Substitutions in a nanobody against a Bacillota protein

The target was a nucleotide modification associated domain-containing protein from Bacillota, possibly a single domain of it.

Target sequence: MMKNNNKFDRHKQLCEELNEVYKAKNIAYGDSFGKTFQELGVISAVTRMYDKFNRIKALSTGAENKVMDESLKDTFKDMANYCLMTLIELEIQEQRGSEDVE

Starting nanobody (the binder), numbered sequentially along the chain: QVQLVESGGGLVQAGGSLRLSCAASGFTEVVWRMEWYRQAPGKEREGVASIFTTGHGTRYADSVKGRFTISRDNAKNTVYLQMNSLKPEDTAVYYCNVKAFGPGDPRYNYWGQGTQVTVSA

This is the structural model for those sequences.
């Protein structure tokens, strides 16, 4: 068991993991999240996050706690990355809005 | 067909070295993390070492830091565990674990069948 009682270090380690997953997906499959966001707007991201939120609710309130360690944590990580990816797209949108007529 | 093939286990005297390999093949998924776990008789499976495929990030259990080194060969999709200064308490079945994802959201978690490491006093 890894010894890690410092929450600051754990937070940093999780952020690094989220970035590694994001990079690996983009290298392998391209930026489908960004393309969908450009076509449909923020609602496309909200829809993906809503599915993850419902899964978190089910796992948190169900009697299936034995699998919770892997699937619950993974679902939270997916949600966290969707939030970060949404922020990136909103920044891009704001930059375009300040430069171009919509 | 996904296949994980561990090799390199065996019997070694305390203080000795072994190098474990896990050859991963048959993936249509994207491997993003490769890990080694171990399980001694009567104990819970525990994490030993972990490596990300896109960078150099590695993590180790406290009990093996400084003695074990995880590495990978990007060209062959193979992960290694170099085990030095082995102790009897390192005796266990060692398992390869590969984390991957497909297009979109699907996550996959694959396990090898394990390779025995026995360290005699």
């Amino acid at each position: 068991m890894m010894k890690n009682n410092n929450k600051f270090d754990r937070h940093k380690q999780l952020c690094e993991e989220l970035n590694e997953v994001y990079k690996a997906k983009n290298i392998a499959y391209g930026d489908s999240f960004g393309k969908t966001f450009q076509e449909l707007g923020v609602i496309s991201a909200v829809t993906r996050m809503y599915d993850k939120f419902n899964r978190i609710k089910a796992l948190s309130t169900g009697a299936e706690n034995k699998v919770m360690d892997e699937s619950l944590k993974d679902t939270f990580k997916d949600m966290a990355n969707y939030c970060l990816m949404t922020l990136i797209e909103l920044e891009i949108q704001e930059q375009r809005g300040s430069e171009d007529v919509e | 067909q996904v296949q994980l093939v561990e090799s390199g286990g065996g019997l070694v005297q305390a203080g000795g070295s072994l190098r474990l390999s896990c050859a991963a093949s048959g993936f249509t998924e994207v491997v993003w993390r490769m890990e080694w776990y171990r399980q001694a008789p009567g104990k819970e499976r525990e994490g030993v070492a972990s490596i990300f495929t896109t960078g150099h990030g590695t993590r180790y259990a406290d009990s093996v830091k400084g003695r074990f080194t995880i590495s990978r060969d990007n060209a062959k999709n193979t992960v290694y565990l170099q085990m030095n200064s082995l102790k009897p308490e390192d005796t266990a079945v060692y398992y390869c674990n590969v984390k991957a994802f497909g297009p979109g959201d699907p996550r996959y978690n694959y396990w090898g069948q394990g390779t025995q490491v026995t360290v005699s006093a």

All structures and effects described here are predictions from a structural model, plausible but never verified by measurement.

The first mutant combined E29P in CDR1 with G102D and D105L in CDR3. Binder E29 had no lasting contact, G102 grazed target Y29, and D105 formed a salt bridge with target K52 and a hydrogen bond with Y82. The combination was predicted to be severely damaging. No reliable binding pose emerged. Leucine can make neither of the aspartate's polar bonds, but any of the substitutions could have been responsible.

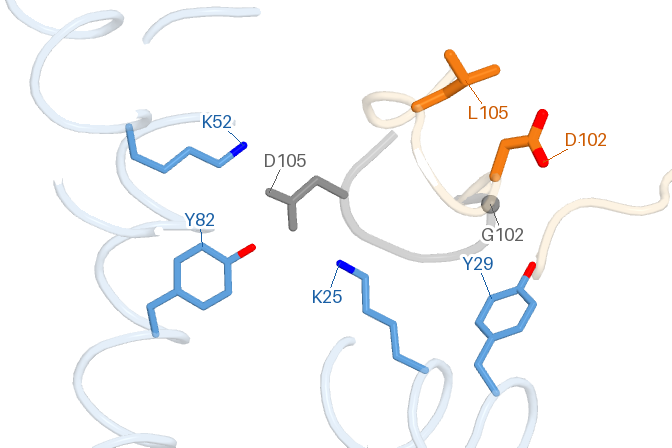
Binder D105L and G102D, overlaid on the earlier pose near target K25, Y29, K52 and Y82, with old side chains gray, new ones orange and target residues blue. Throughout, dashed lines are the polar contacts of just the one model drawn; the discussion ignores those that don't recur across predictions.

P103Y and G104Q altered a proline that rested against target Y29 and a glycine whose backbone hydrogen-bonded to target K25. This mutant greatly underperformed the starting design in silico and could not be placed with confidence. Proline and glycine often shape turns, so replacing both may have distorted CDR3.

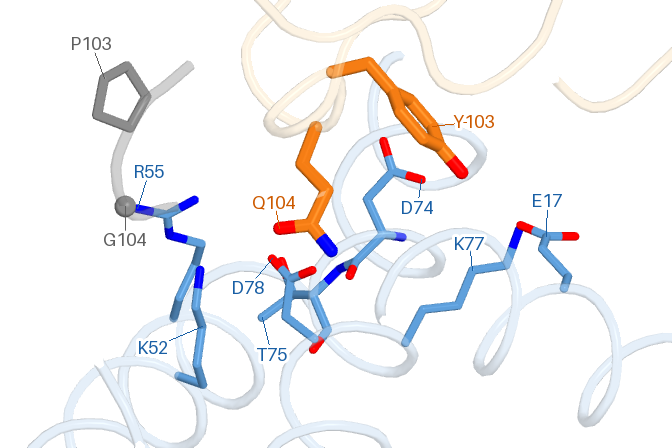
G104Q and P103Y, overlaid on the earlier pose, with target K52, R55, D74 and D78.

T54L, G102D and R107K came next. Binder T54, in CDR2, hydrogen-bonded to target E20 and touched A24, G102 lay at the edge of target Y29, and R107 formed salt bridges with target D74 and D78. The set was predicted to be highly damaging. Although lysine preserved the positive charge, the pose became uncertain, leaving the cause unresolved.

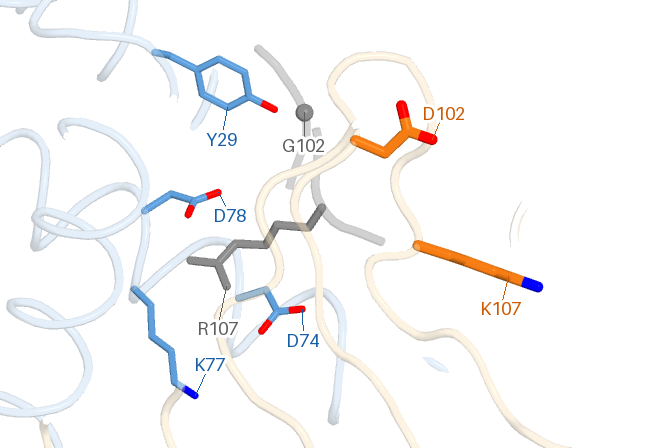
R107K and G102D, overlaid on the earlier pose, with target Y29, D74 and D78.

F52L replaced a CDR2 ring lying against target E17 and E20, while P103G removed the proline beside target Y29. The pair fell far below the starting design in silico, with no dependable pose. A smaller contact surface and a looser loop may both have contributed.

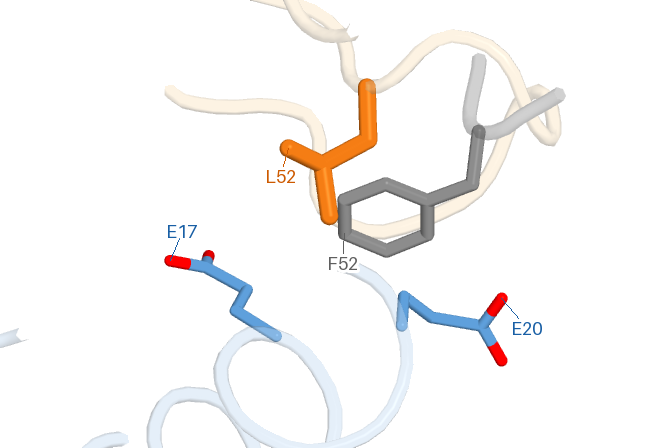
F52L with target E17 and E20.

T54S and R107S shortened the binder residues that bonded to target E20 and to target D74 and D78, respectively. They were predicted to be tolerated, with about the same standing, and were not carried forward. S54 kept the hydrogen bond to E20, whereas S107 only brushed D78. New bonds from binder D105 to target K25 and from binder N109 to target D74 may have offset the lost arginine bridges.

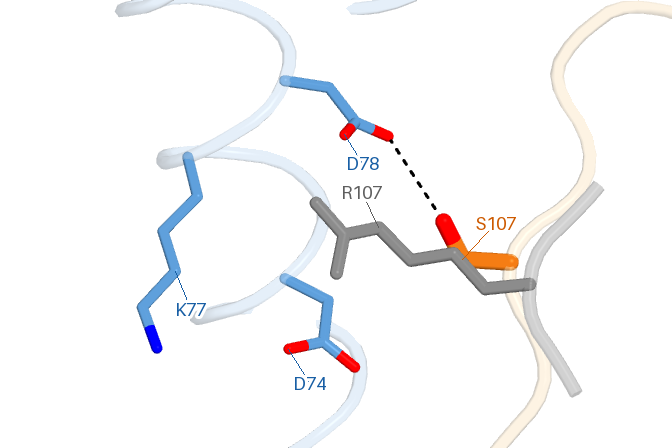
R107S with target D74, K77 and D78.

V30I enlarged a CDR1 residue seated against target A28 and Y29, and D105F replaced the aspartate bonded to target K52 and Y82. The mutant underperformed in silico and lacked a trustworthy pose. Lost charge pairing was a plausible cause, though crowding at binder position 30 could not be excluded.

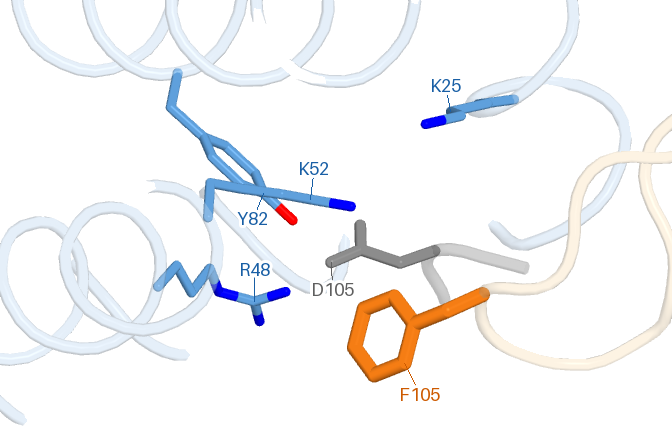
D105F with target K25, K52 and Y82.

Another mutant joined T54M, F101I and R107N. Binder T54 had met target E20 and A24, F101 had lain across target A24, K25 and Y29, and R107 had bridged target D74 and D78. Together the substitutions were predicted to be advantageous, and the mutant became the running best. M54 reached target A24 and I27. I101 touched target V21 and K25 and kept the backbone hydrogen bond to Y29, while N107 hydrogen-bonded to target D78. Binder V30 also gained a backbone hydrogen bond to target Y29, although D105 lost its bridge to target K52. A better fit to the nonpolar face of the target helix may explain the gain, which could not be assigned to one substitution.

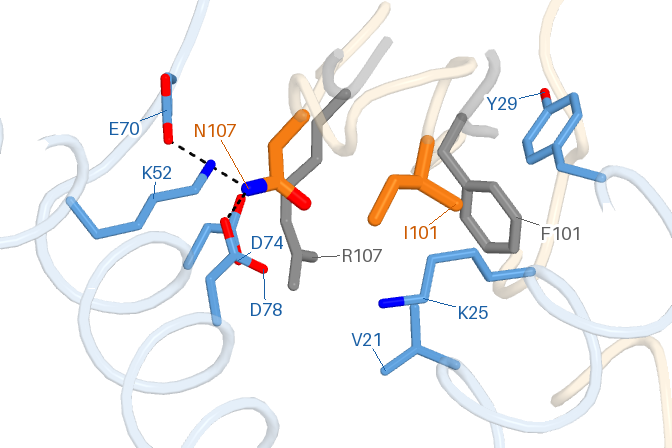
R107N and F101I with target V21, K25, Y29, D74 and D78.

On this background, P103N replaced the proline against target Y29, and N107R reverted the asparagine that touched target E70 and D74 and bonded to D78. The pair outperformed the running best in silico and took its place. N103 still contacted Y29, and R107 regained a salt bridge with D78, while binder R59 lost one with target E17. Restoring a positive charge beside the target's aspartates possibly helped, and proline was evidently dispensable at position 103.

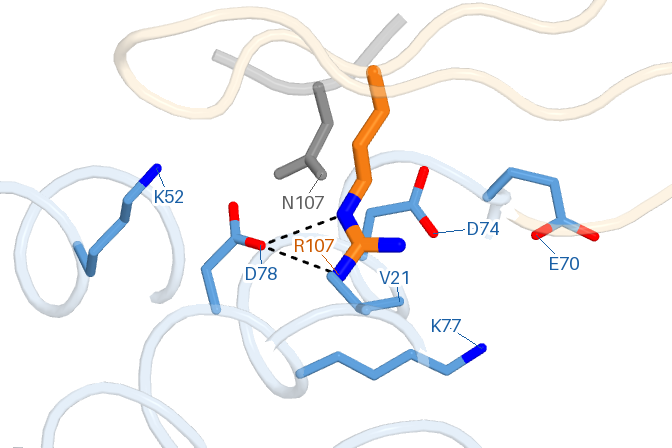
N107R with target E70, D74, K77 and D78.

F52Y, G102P and D105Y were then combined. Binder F52 lay against target E17 and E20, G102 skimmed target Y29, and D105 now paired with target K25 and hydrogen-bonded to Y82, close to the like-charged D78. The mutant was predicted to be damaging. Y52 kept the same neighbours and P102 made only faint contacts, but Y105 bonded to target R55 instead of K25 and Y82, probably a poor exchange.

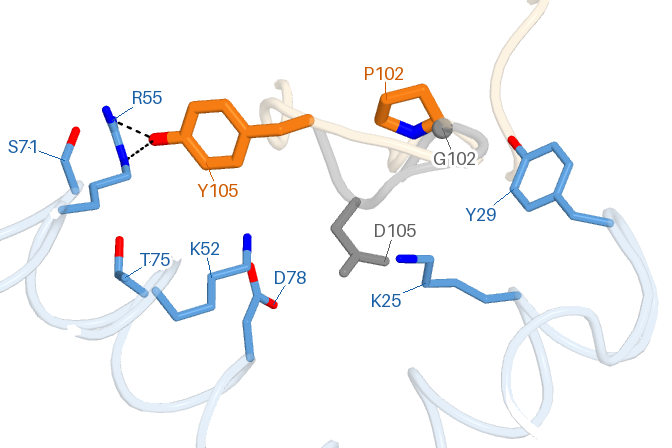
D105Y and G102P with target K25, Y29, R55 and D78.

G102I added bulk where glycine had scarcely met target Y29, and R107S removed the arginine bridging target D78. In silico the mutant underperformed by a wide margin, and its pose was unreliable. Since serine at 107 had been tolerated in another setting, suspicion fell on the loss of glycine, whose backbone freedom the loop may need.

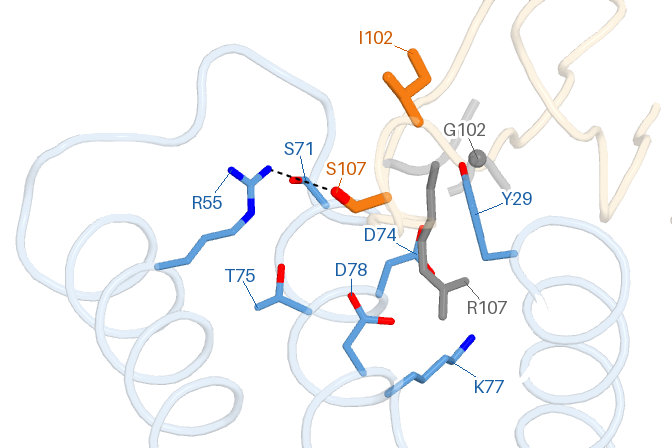
R107S and G102I with target Y29, D74 and D78.

F52R put a positive charge in place of the ring beside target E17 and E20, and D105E lengthened the acid bonded to target K25 and Y82. These substitutions were predicted to be strongly damaging. No convincing pose was found, suggesting that suitable charges could not make up for altered shape at one or both sites.

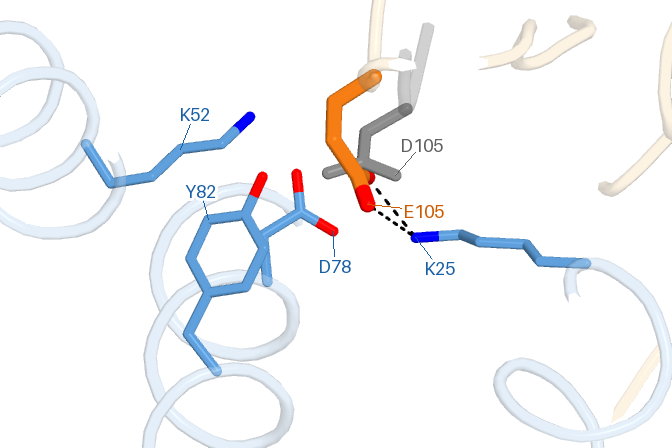
D105E with target K25, K52, D78 and Y82.

G102Q and D105F changed the glycine near target Y29 and the aspartate linked to target K25 and Y82. The mutant ranked far beneath the running best in silico. Q102 made fuller contact with Y29, but F105 merely grazed target K52 and D78. The extra contact apparently did not compensate for the lost polar bonds or a change in loop shape.

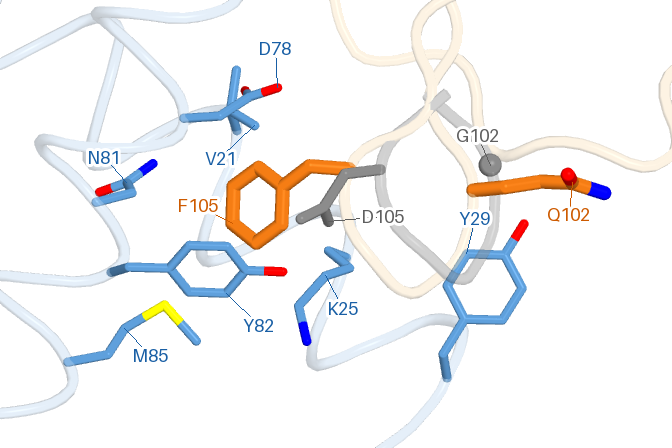
D105F and G102Q with target K25, Y29, D78 and Y82.

F52H, N103G and D105L replaced the binder residues facing target E17 and E20, target Y29, and target K25 and Y82, respectively. The predicted damage was large. With no credible pose the effects could not be separated, although the mutant shared the loss of F52 or D105 with several earlier underperformers.

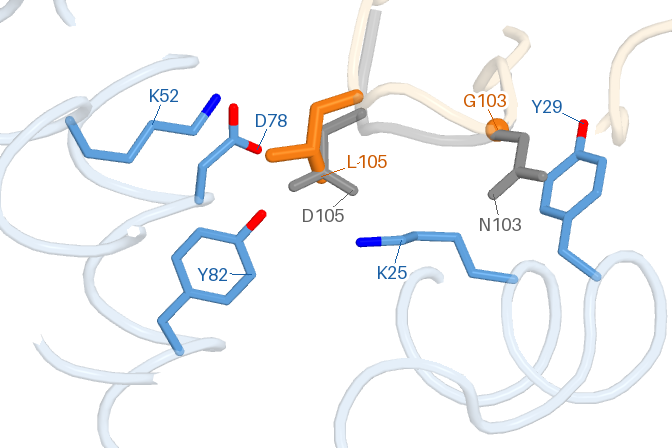
D105L and N103G, overlaid on the earlier pose, with target K25, Y29, K52 and Y82.

M54I changed a methionine that covered target K23, A24 and I27 and bonded to E20 through its backbone, and N103S shortened the residue against target Y29. The pair was predicted to be advantageous and became the running best. I54 covered the same patch, S103 stayed against Y29, and binder D105 gained contact with target D78. Isoleucine may have held the patch with less flexibility than methionine, but the contacts gave no clear explanation.

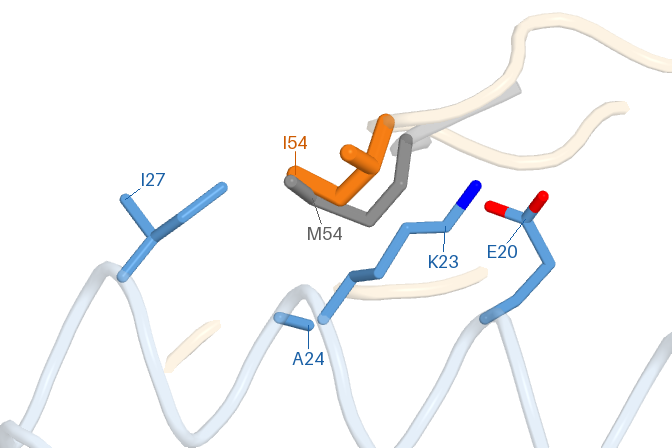
M54I with target E20, K23, A24 and I27.

D105I was tested alone, replacing an aspartate that by now bridged target K25 and K52 and hydrogen-bonded to Y82, while lying against D78. It underperformed drastically in silico. I105 retained only a glancing contact with K52. The isolated substitution suggested that the aspartate's bonds to the lysines and tyrosine outweighed any repulsion from D78.

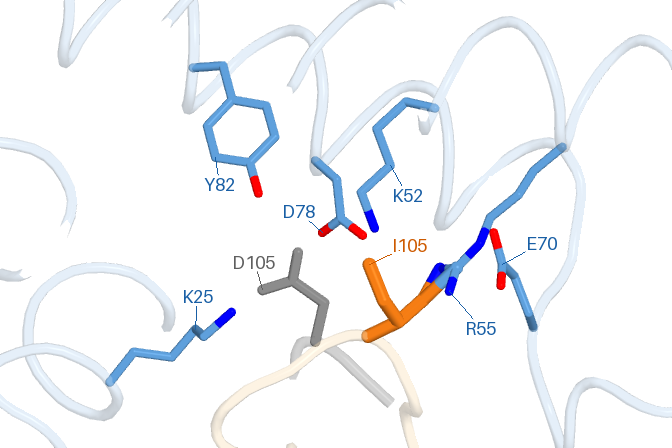
D105I with target K25, K52, D78 and Y82.

G55F, I101D and D105S followed. Binder G55 and I101 made backbone hydrogen bonds to target E20 and Y29, respectively, I101 also leaned on target K25, and D105 held target K25, K52 and Y82. The combination was predicted to be very damaging and gave no settled pose. Added bulk at 55, charge at the nonpolar 101 and lost charge at 105 were all possible causes.

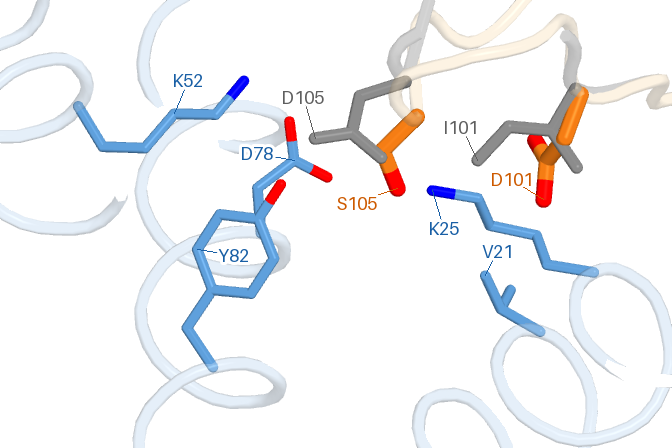
I101D and D105S, overlaid on the earlier pose, with target V21, K25, K52 and Y82.

I54L exchanged the isoleucine on target K23, A24 and I27 for its isomer. The mutant greatly underperformed the running best in silico. L54 kept those neighbours and added target E20, but binder V30 and I101 both lost their backbone hydrogen bonds to target Y29. The different branching may have shifted the nanobody along the helix, so that a local gain cost bonds elsewhere.

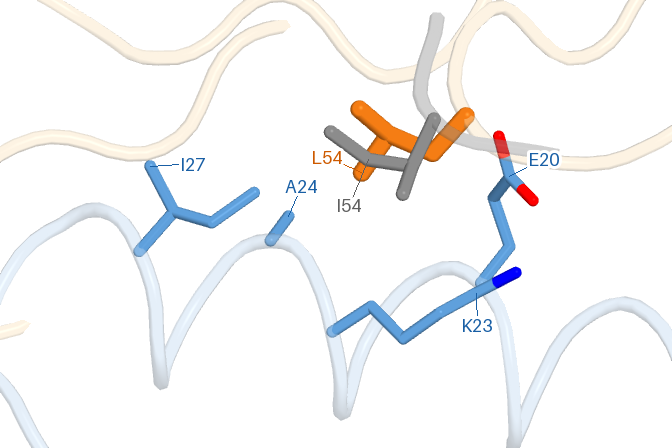
I54L with target E20, K23, A24 and I27.

P106E replaced a CDR3 proline that had no persistent contact with the target. It was predicted to be advantageous and was adopted into the running best. E106 made no persistent contact either, so the interface did not explain the gain. An effect on the loop between binder D105 and R107 was one possibility.

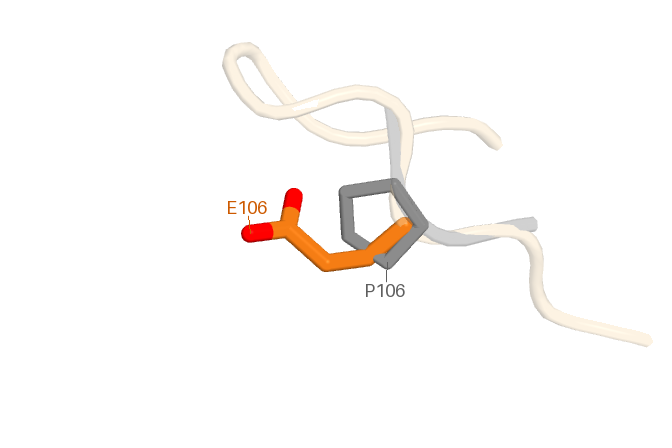
P106E, with no target residue close enough to be drawn.

F52Y, on its own, added a hydroxyl to the ring lying along target E16, E17 and E20. The mutant underperformed in silico. Y52 no longer touched E16, and binder R59 lost its hydrogen bond to the backbone of target Q13. The hydroxyl may have disturbed a close fit against the helix.

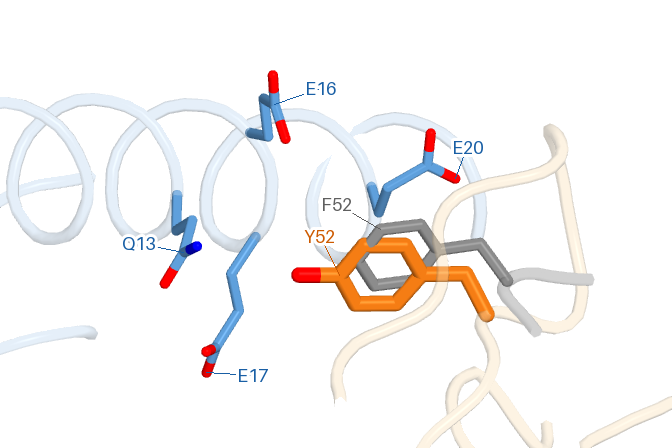
F52Y with target Q13, E16, E17 and E20.

The best design overall was the mutant that introduced P106E. It differed from the start by T54I, F101I, P103S and P106E, far outperformed it in silico, and had a confidently predicted interface.

Final sequence: QVQLVESGGGLVQAGGSLRLSCAASGFTEVVWRMEWYRQAPGKEREGVASIFTIGHGTRYADSVKGRFTISRDNAKNTVYLQMNSLKPEDTAVYYCNVKAIGSGDERYNYWGQGTQVTVSA

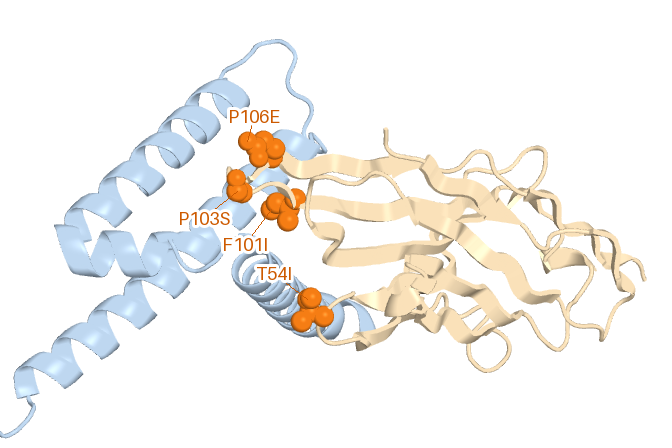
The final complex, with the target pale blue, the binder pale orange and side chains that differ from the start as orange spheres.

For this target, the predictions favor a binder that follows the helix from Q13 to Y29. Binder W32 and F52 lay along its glutamates, with R33 and R59 pairing with target E17 and E16, and phenylalanine was preferable to tyrosine at 52. Farther along, the favored residues were nonpolar ones of the right shape: valine at 30, isoleucine at 101 and isoleucine, but not leucine, at 54. Backbone hydrogen bonds from binder 30 and 101 to target Y29, and from G55 to target E20, appear worth preserving.

In CDR3, the predictions favor aspartate at 105 to meet target K25, K52 and Y82. Every mutant lacking it underperformed, although only isoleucine was tested alone. Arginine at 107 suited target D74 and D78 but was more replaceable, position 103 accepted small polar residues, and glutamate was preferred to proline at 106. Larger residues at G55, G102 and G104 are best avoided, with the caution that these were only tested alongside other substitutions.